Reading an antibody interface on a Clostridioides difficile 3H domain

The target comes from a 3H domain-containing protein of Clostridioides difficile: MRARGFEIIATPQGYIIYNQPYFTKQIKCKNHKDSKEIYDELKIIVDLGGIIKDVIVNHPTYGQITAELNIYSKMDIDNFMKKVETNEFKQLSVLTECSHIHTIEAIKEETIEAIVKELKDNGILS

The starting binder is an antibody Fv, numbered sequentially along each chain: VH: QVQLKESGPGLVAPSQSLSITCTVSGFSLTSYGVNWVRQPPGKGLEWLGMILPLGFTGYNSALKSRLSISKDNSKSQVFLKMNSLHTDDTARYYCAREDGTIFAYWGQGTTLTVSS VL: DIQMTQSPASLSASVGETVTITCRASGNIDGKLAWYQQKQGKSPQLLVYYASTLADGVPSRFSGSGSGTQYSLKINSLQPEDFGSYYCQHIIRAPWTFGGGTKLEIK

A model of the two together, with the target as the first chain:
């Protein structure tokens, strides 16, 4: 028990204590043709029980840039997609022009394995 | 009239953490990125990192493990956090608005001294 | 990462003289270079961007030039207010590195 490092995470089913090791993996994904492909990628991960912590891009102008996402649910996906679709800033197109990396987390290692397999089967992994 | 203003603690002990706030006015953080630059006494300018309108961040690779940049768009504030301070981190810290890679508007800067 | 080498590190000149400050990039930056002036105790101020475009309000006695890896800032007919430090910065891609600076002293 890391008493000072223990966190309580609210979930739809109640509270969990963040003292379980989370399984974490960085996955590299192909660039997308449009926002629908972005949505489909995020949905695969979330539907299988993954948490999307961030997106990391090696941008030709801005170098390695990272955005914290913390996407746990379909509602989080929908909120993220609104930002992507407003097109307020041209860096948003980074996901359609560049390959990118997601850091994903899950409570079970099997969940990580299932996510990787499903993304591979759908031709999303690069 | 675009303005940026840095505020910070002034004096911090080694191994502690720094938090500096850049308060902006005359533009929206959803439209322009902000960069952090520091200048040790009598020395040149060093780019530290940036936060872009959608919240993407990028960092100087030499400092990346110790830096965190975040913002609150509704408060028009950008935050620079630096952990594990050394005396070599003594400098004047600036925030600057990015206009298509160009740093056209700078804050006045705030001085941080790291001393035992 | 692209490094900028700026010279000279310091320079003394009289009012009315013409001076040139140079910057060399470690790789091609395709004209994507900015120049800043910093007066003592003040924030940097943009003078030139894209190698040769003067920022708004900058006197025409300032001019930038160069291409590829070699760039220069020229100040014609120095005025007392030109005293201070000058920095180049490439703006082609992050990380945004600066030259080491040139301290211009009027003598």
């Amino acid at each position: 028990m890391r008493a000072r490092g223990f966190e309580i995470i609210a979930t739809p089913q109640g509270y969990i204590i963040y003292n379980q090791p989370y399984f974490t993996k960085q996955i590299k994904c192909k660039n997308h043709k449009d926002s629908k492909e972005i949505y489909d990628e995020l949905k695969i991960i979330v539907d299988l029980g993954g948490i999307i912590k961030d997106v990391i891009v090696n941008h030709p102008t801005y170098g390695q840039i990272t955005a914290e996402l913390n996407i746990y649910s379909k509602m989080d996906i929908d909120n993220f997609m609104k930002k992507v679709e407003t097109n307020e800033f041209k860096q948003l197109s980074v996901l359609t022009e560049c390959s990118h990396i997601h850091t994903i987390e899950a409570i079970k290692e099997e969940t990580i394995e299932a996510i990787v397999k499903e993304l591979k089967d759908n031709g999303i992994l690069s | 009239q675009v303005q940026l203003k840095e505020s910070g603690p002034g004096l911090v002990a080694p191994s502690q953490s720094l938090s500096i706030t850049c308060t902006v006015s005359g533009f929206s953080l959803t439209s322009y990125g902000v960069n952090w630059v520091r200048q040790p006494p009598g020395k040149g300018l060093e780019w530290l990192g940036m936060i872009l309108p959608l919240g993407f961040t990028g960092y100087n690779s030499a400092l990346k493990s110790r830096l965190s940049i975040s913002k609150d768009n509704s408060k028009s504030q950008v935050f620079l956090k630096m952990n594990s301070l050394h005396t070599d981190d003594t400098a004047r810290y600036y925030c600057a608005r990015e206009d298509g890679t160009i740093f056209a508007y700078w804050g006045q800067g705030t001085t941080l001294t790291v001393s035992s | 990462d692209i490094q900028m080498t700026q010279s000279p590190a310091s320079l003394s000149a009289s009012v009315g003289e013409t001076v040139t400050i140079t910057c060399r990039a470690s790789g091609n930056i395709d004209g994507k270079l900015a120049w800043y002036q910093q007066k003592q105790g003040k924030s940097p101020q943009l003078l030139v961007y894209y190698a040769s475009t003067l920022a708004d309000g900058v006197p025409s006695r300032f001019s930038g030039s160069g291409s590829g890896t070699q760039y220069s800032l020229k100040i014609n007919s120095l005025q007392p207010e030109d005293f201070g430090s000058y920095y180049c910065q490439h703006i082609i891609r992050a990380p945004w590195t600066f030259g080491g600076g040139t301290k211009l002293e009027i003598k």

The site centres on a target loop carrying T61 and Y62 and the strand that follows it, Q64 to A67. Heavy-chain M50, L52 and E98 and light-chain A94 and W96 surround target Y62. Heavy-chain T57 hydrogen bonds to the strand, while heavy-chain F56 lies on a mostly hydrophobic patch that includes target V55, I65 and A67. All structures and outcomes here are computed predictions, untested at the bench. Each round mutates the best design so far, called the baseline.

What happens when the light chain takes I92Y/R93T? Predicted affinity rises, and both mutations enter the baseline. Light-chain R93 rests against target T61, whereas the threonine hydrogen bonds to the backbone of target P60. Light-chain Y92 only grazes the loop, and heavy-chain L54 gains contact with target K83. A short polar side chain plausibly suits the loop's exposed backbone, though the two mutations cannot be judged apart.

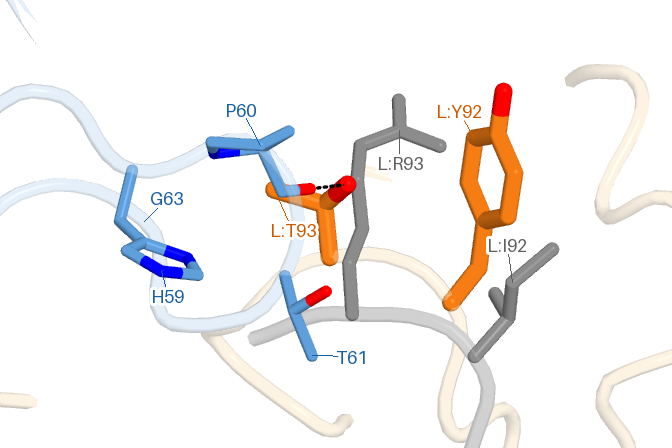
Light-chain I92Y/R93T is shown near target P60 and T61, with old side chains in gray, new ones in orange and target residues in blue. Throughout, dashed lines are the polar contacts of just the one model drawn; only those that persist from model to model count as bonds in the text.

How does the design respond to heavy-chain P53G? It ranks higher, so the glycine stays. The proline lies against target F89, and the glycine makes no lasting contact. However, neighbouring heavy-chain L54 now meets target F89 and L92 while leaving Q91. A more flexible backbone may let that leucine settle among hydrophobic partners.

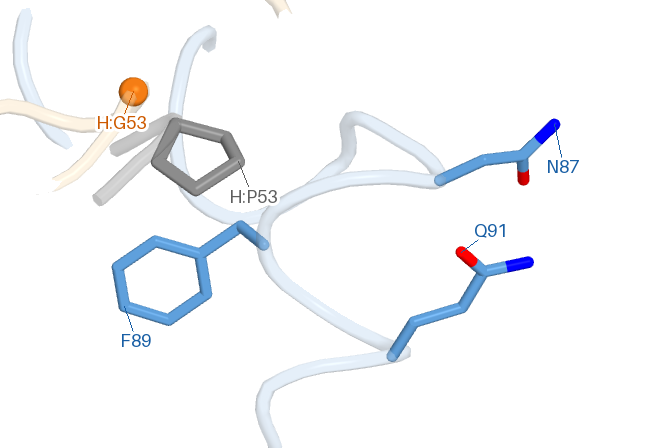
Heavy-chain P53G appears with target N87, F89 and Q91.

Does heavy-chain T57S/G58L help or hurt? Predicted affinity falls sharply, and the baseline stands. Serine preserves the threonine's hydrogen bonds to target T66. The leucine only brushes target Y62, Q64 and I65, and light-chain T93 loses its bond to target P60. Added bulk where glycine sits beside the strand is the likelier culprit, but the pair leaves this open.

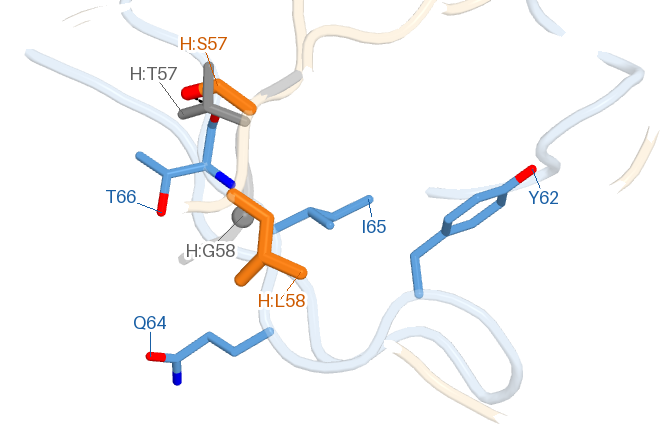
Heavy-chain T57S/G58L is drawn beside target Y62, Q64, I65 and T66.

What about heavy-chain F56I/T101I? This variant ranks far lower and is dropped. In the baseline, heavy-chain F56 spreads across target V55, I65, T66, A67, L92 and V94, while heavy-chain T101 hardly reaches target T61. The variant cannot be placed reliably, so its contacts are unknown. Isoleucine may be unable to cover the patch as a broad ring does, although either mutation could contribute.

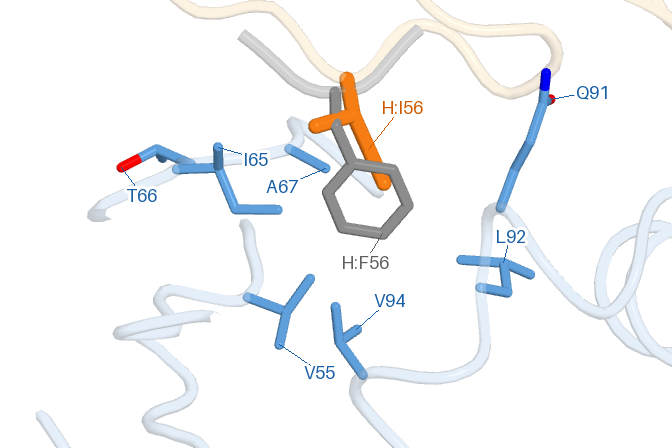
Heavy-chain F56I is shown with target residues including V55, I65, A67 and L92.

Where does light-chain A94Q leave the design? It ranks far below the baseline. The alanine sits against target Y62 and shares a backbone hydrogen bond with target T61. Glutamine gives these up for glancing contacts from target Y62 to I65. Light-chain T93 and W96 also lose their holds on target P60 and T61, respectively, suggesting that the longer side chain disturbs the fit between the two loops.

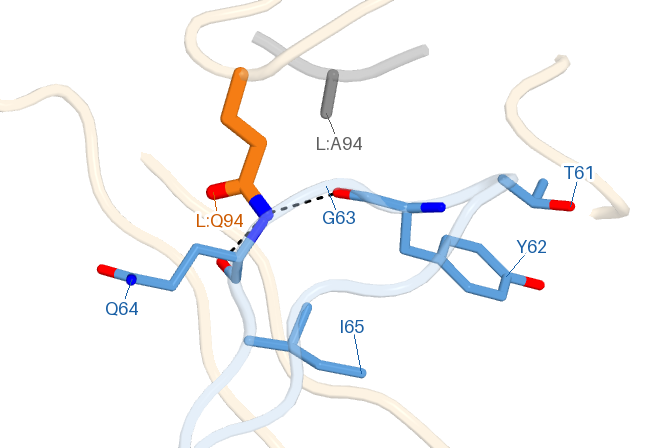
Light-chain A94Q appears alongside target T61 through I65.

How does heavy-chain T57Q fare with light-chain Y92L? Predicted affinity falls, and neither is kept. Glutamine maintains the backbone pairing with target T66 but loses the bond that the threonine hydroxyl makes to that backbone. Light-chain L92 stays as peripheral as the tyrosine, and heavy-chain L54 leaves target K83. The missing hydroxyl is a reasonable explanation, though this round does not isolate it.

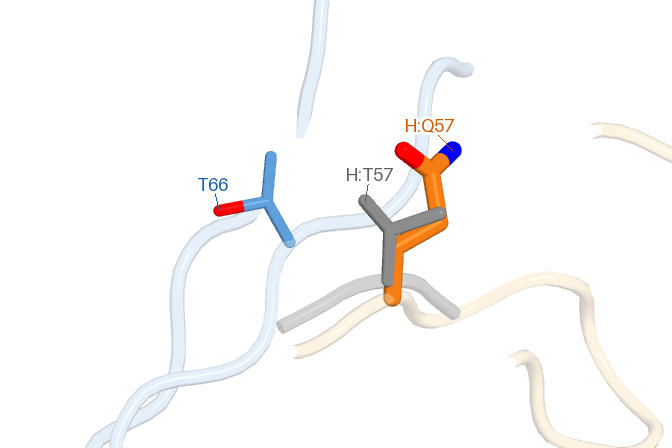
Heavy-chain T57Q is drawn next to target T66.

What does heavy-chain F56S do? Predicted affinity falls steeply. Serine touches target I65 and hydrogen bonds to the backbone of T66, but most of the ring's hydrophobic coverage disappears. The antibody shifts, and heavy-chain T57 loses its bonds to target T66. The new polar contact apparently cannot replace a ring that helps hold the loop in position, so phenylalanine remains.

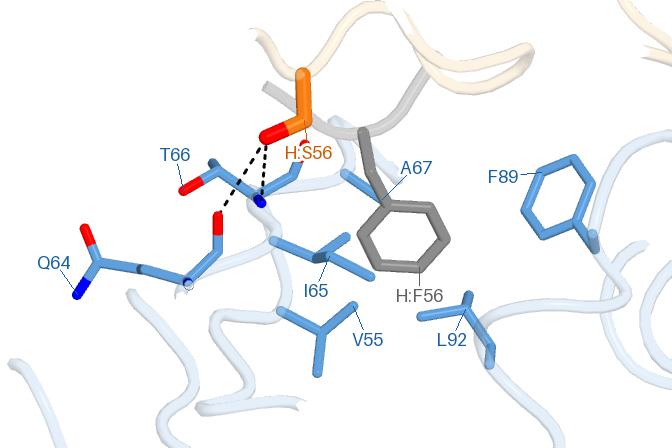
Heavy-chain F56S is shown among target V55, I65, T66, A67 and L92.

And if heavy-chain T57G comes with light-chain A94L? The pair ranks lower and is set aside. Glycine retains only the backbone pairing with target T66. Leucine still lies against target Y62, but its backbone bond goes to Y62 instead of T61. As with glutamine there, light-chain T93 loses its bond to target P60 and light-chain W96 leaves target T61. Both the lost hydroxyl and the rearranged loop may carry a cost.

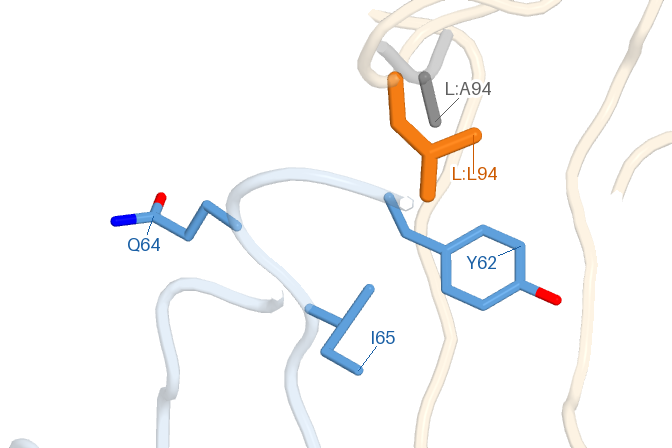
Light-chain A94L appears near target Y62, Q64 and I65, with the old binder laid onto the new pose.

Which way does heavy-chain F56L move the ranking? It moves far lower, leaving the baseline unchanged. No dependable binding geometry emerges to compare with the ring's broad contact around target I65. Because leucine is hydrophobic too and is the only mutation, greasiness alone seems insufficient. The size and flat shape of phenylalanine probably matter.

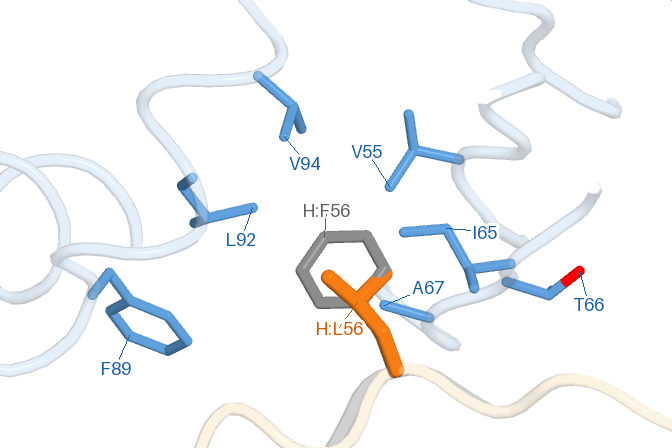
Heavy-chain F56L is drawn with target residues including V55, I65, A67 and V94.

What follows from heavy-chain L52Y with light-chain T93I? Predicted affinity falls a long way, and both are discarded. In the baseline, the leucine leans on target Y62 and the threonine bonds to target P60. The variant's placement is too uncertain to read. On chemical grounds, tyrosine could crowd target Y62, and isoleucine has no hydroxyl to offer the backbone.

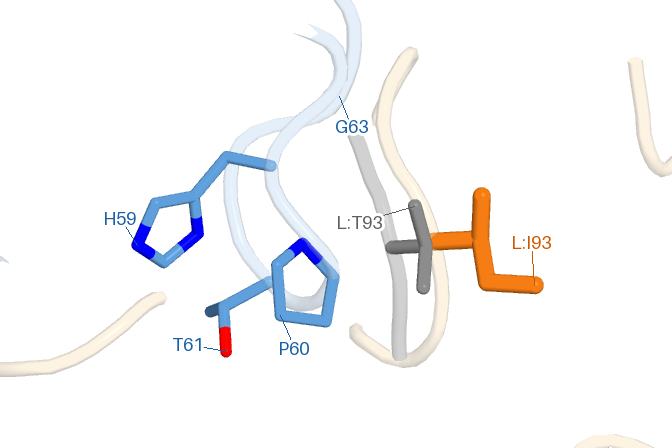
Light-chain T93I is shown near target P60 and T61, with the variant laid onto the baseline pose.

How does heavy-chain L52P compare with the baseline? It ranks much lower and is not retained. With no trustworthy complex, there are no new contacts to explain the result. Proline could both remove leucine's reach toward target Y62 and distort the start of the loop that carries heavy-chain F56.

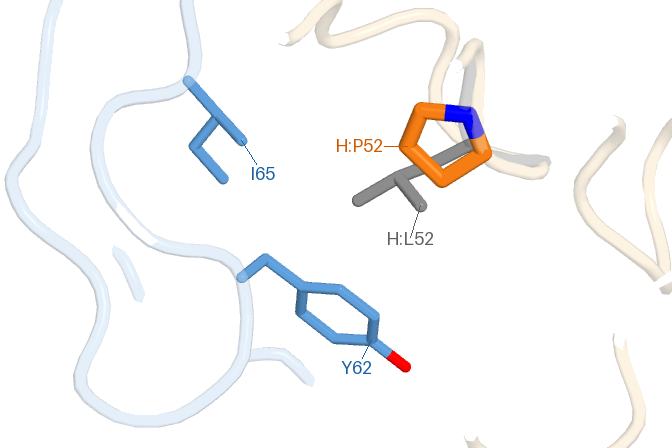
Heavy-chain L52P, laid onto the baseline pose, appears with target Y62 and I65.

What is the effect of heavy-chain L52V/G58R? Predicted affinity falls heavily, so the baseline holds. The binding arrangement is again unresolved. Valine shortens a side chain that meets target Y62, while arginine adds bulk and charge where glycine skims target Q64 and I65. Either could be responsible.

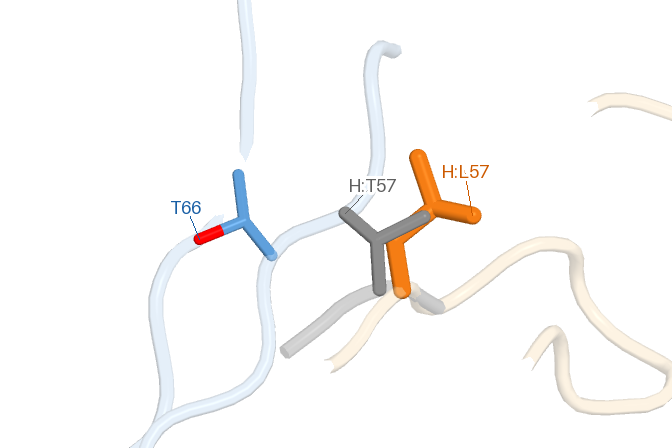
Heavy-chain L52V/G58R is overlaid on the baseline pose near target Y62, Q64 and I65.

Is heavy-chain L54F/G58S with light-chain T53I a gain or a loss? The combination ranks far lower, and none of it carries forward. Heavy-chain L54 contacts target K83, E88, F89 and L92, with a backbone hydrogen bond to K83. Phenylalanine keeps L92 and trades the rest for target Q91. The serine adds a bond to the backbone of target Q64, and light-chain position 53 has no persistent contact either way. The lost leucine contacts may outweigh the additions, or heavy-chain position 58 may tolerate side chains poorly.

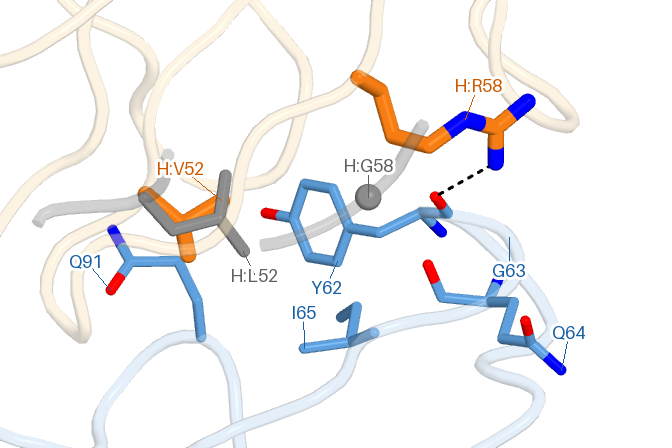
Heavy-chain L54F is drawn with target K83, E88, F89, Q91 and L92.

What comes of heavy-chain S31A/G55N/G100D? Predicted affinity rises strongly, and all three join the baseline. Heavy-chain D100 hydrogen bonds to target Q91, where glycine has no stable contact. Heavy-chain A31 now lightly touches target E88 and F89, and heavy-chain N55 remains marginal near target T66 and A67. Heavy-chain L52 gains target I65 and F89 as heavy-chain L54 releases F89, and heavy-chain F56 exchanges target V94 for V57. A carboxylate is a good partner for a glutamine amide, but the gain cannot be assigned to one mutation.

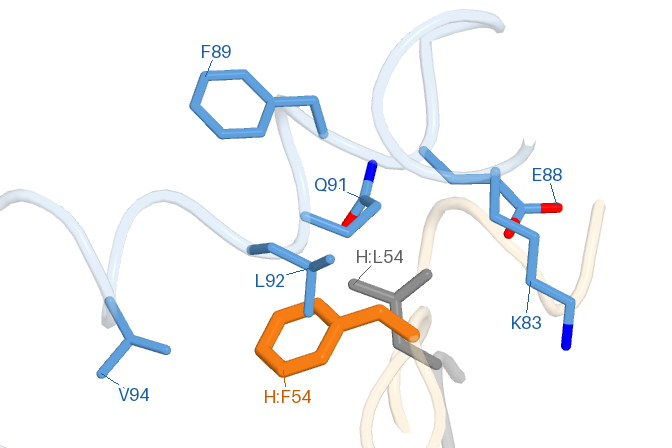
Heavy-chain G55N is shown with no target residue close enough to be drawn.

That design is the best overall and ranks far higher than the start. It carries heavy-chain S31A/P53G/G55N/G100D and light-chain I92Y/R93T: VH: QVQLKESGPGLVAPSQSLSITCTVSGFSLTAYGVNWVRQPPGKGLEWLGMILGLNFTGYNSALKSRLSISKDNSKSQVFLKMNSLHTDDTARYYCAREDDTIFAYWGQGTTLTVSS VL: DIQMTQSPASLSASVGETVTITCRASGNIDGKLAWYQQKQGKSPQLLVYYASTLADGVPSRFSGSGSGTQYSLKINSLQPEDFGSYYCQHIYTAPWTFGGGTKLEIK

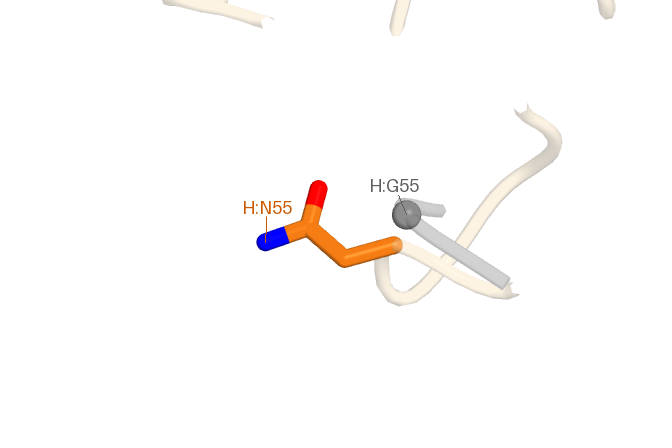
Heavy-chain G55N is shown in close-up.



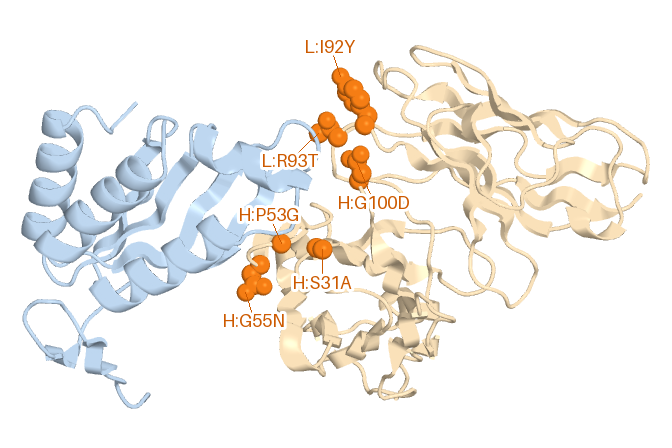
The whole final complex shows the target in pale blue and the binder in pale orange, with side chains that differ from the start as orange spheres.

The predictions favor a broad aromatic ring at heavy-chain 56, covering target V55, V57, I65 and A67. Next to it, they favor threonine at heavy-chain 57, bonding to target T66 through both backbone and hydroxyl, and glycine at heavy-chain 58. Target Y62 stays enclosed by heavy-chain M50, L52 and E98 and light-chain W96, with a small alanine at light-chain 94. A flexible heavy-chain G53 beside L54 is preferred, and the best design has short polar side chains around the rim: light-chain T93 at target P60, heavy-chain D100 at target Q91 and heavy-chain T30 at target E88.

The predictions argue against shrinking heavy-chain F56, putting proline at heavy-chain 52 or enlarging light-chain A94. More tentatively, since these mutations come only in combinations, they discourage other replacements of heavy-chain L52, a ring at heavy-chain 54, losing the hydroxyl at heavy-chain 57 and adding a side chain at heavy-chain 58.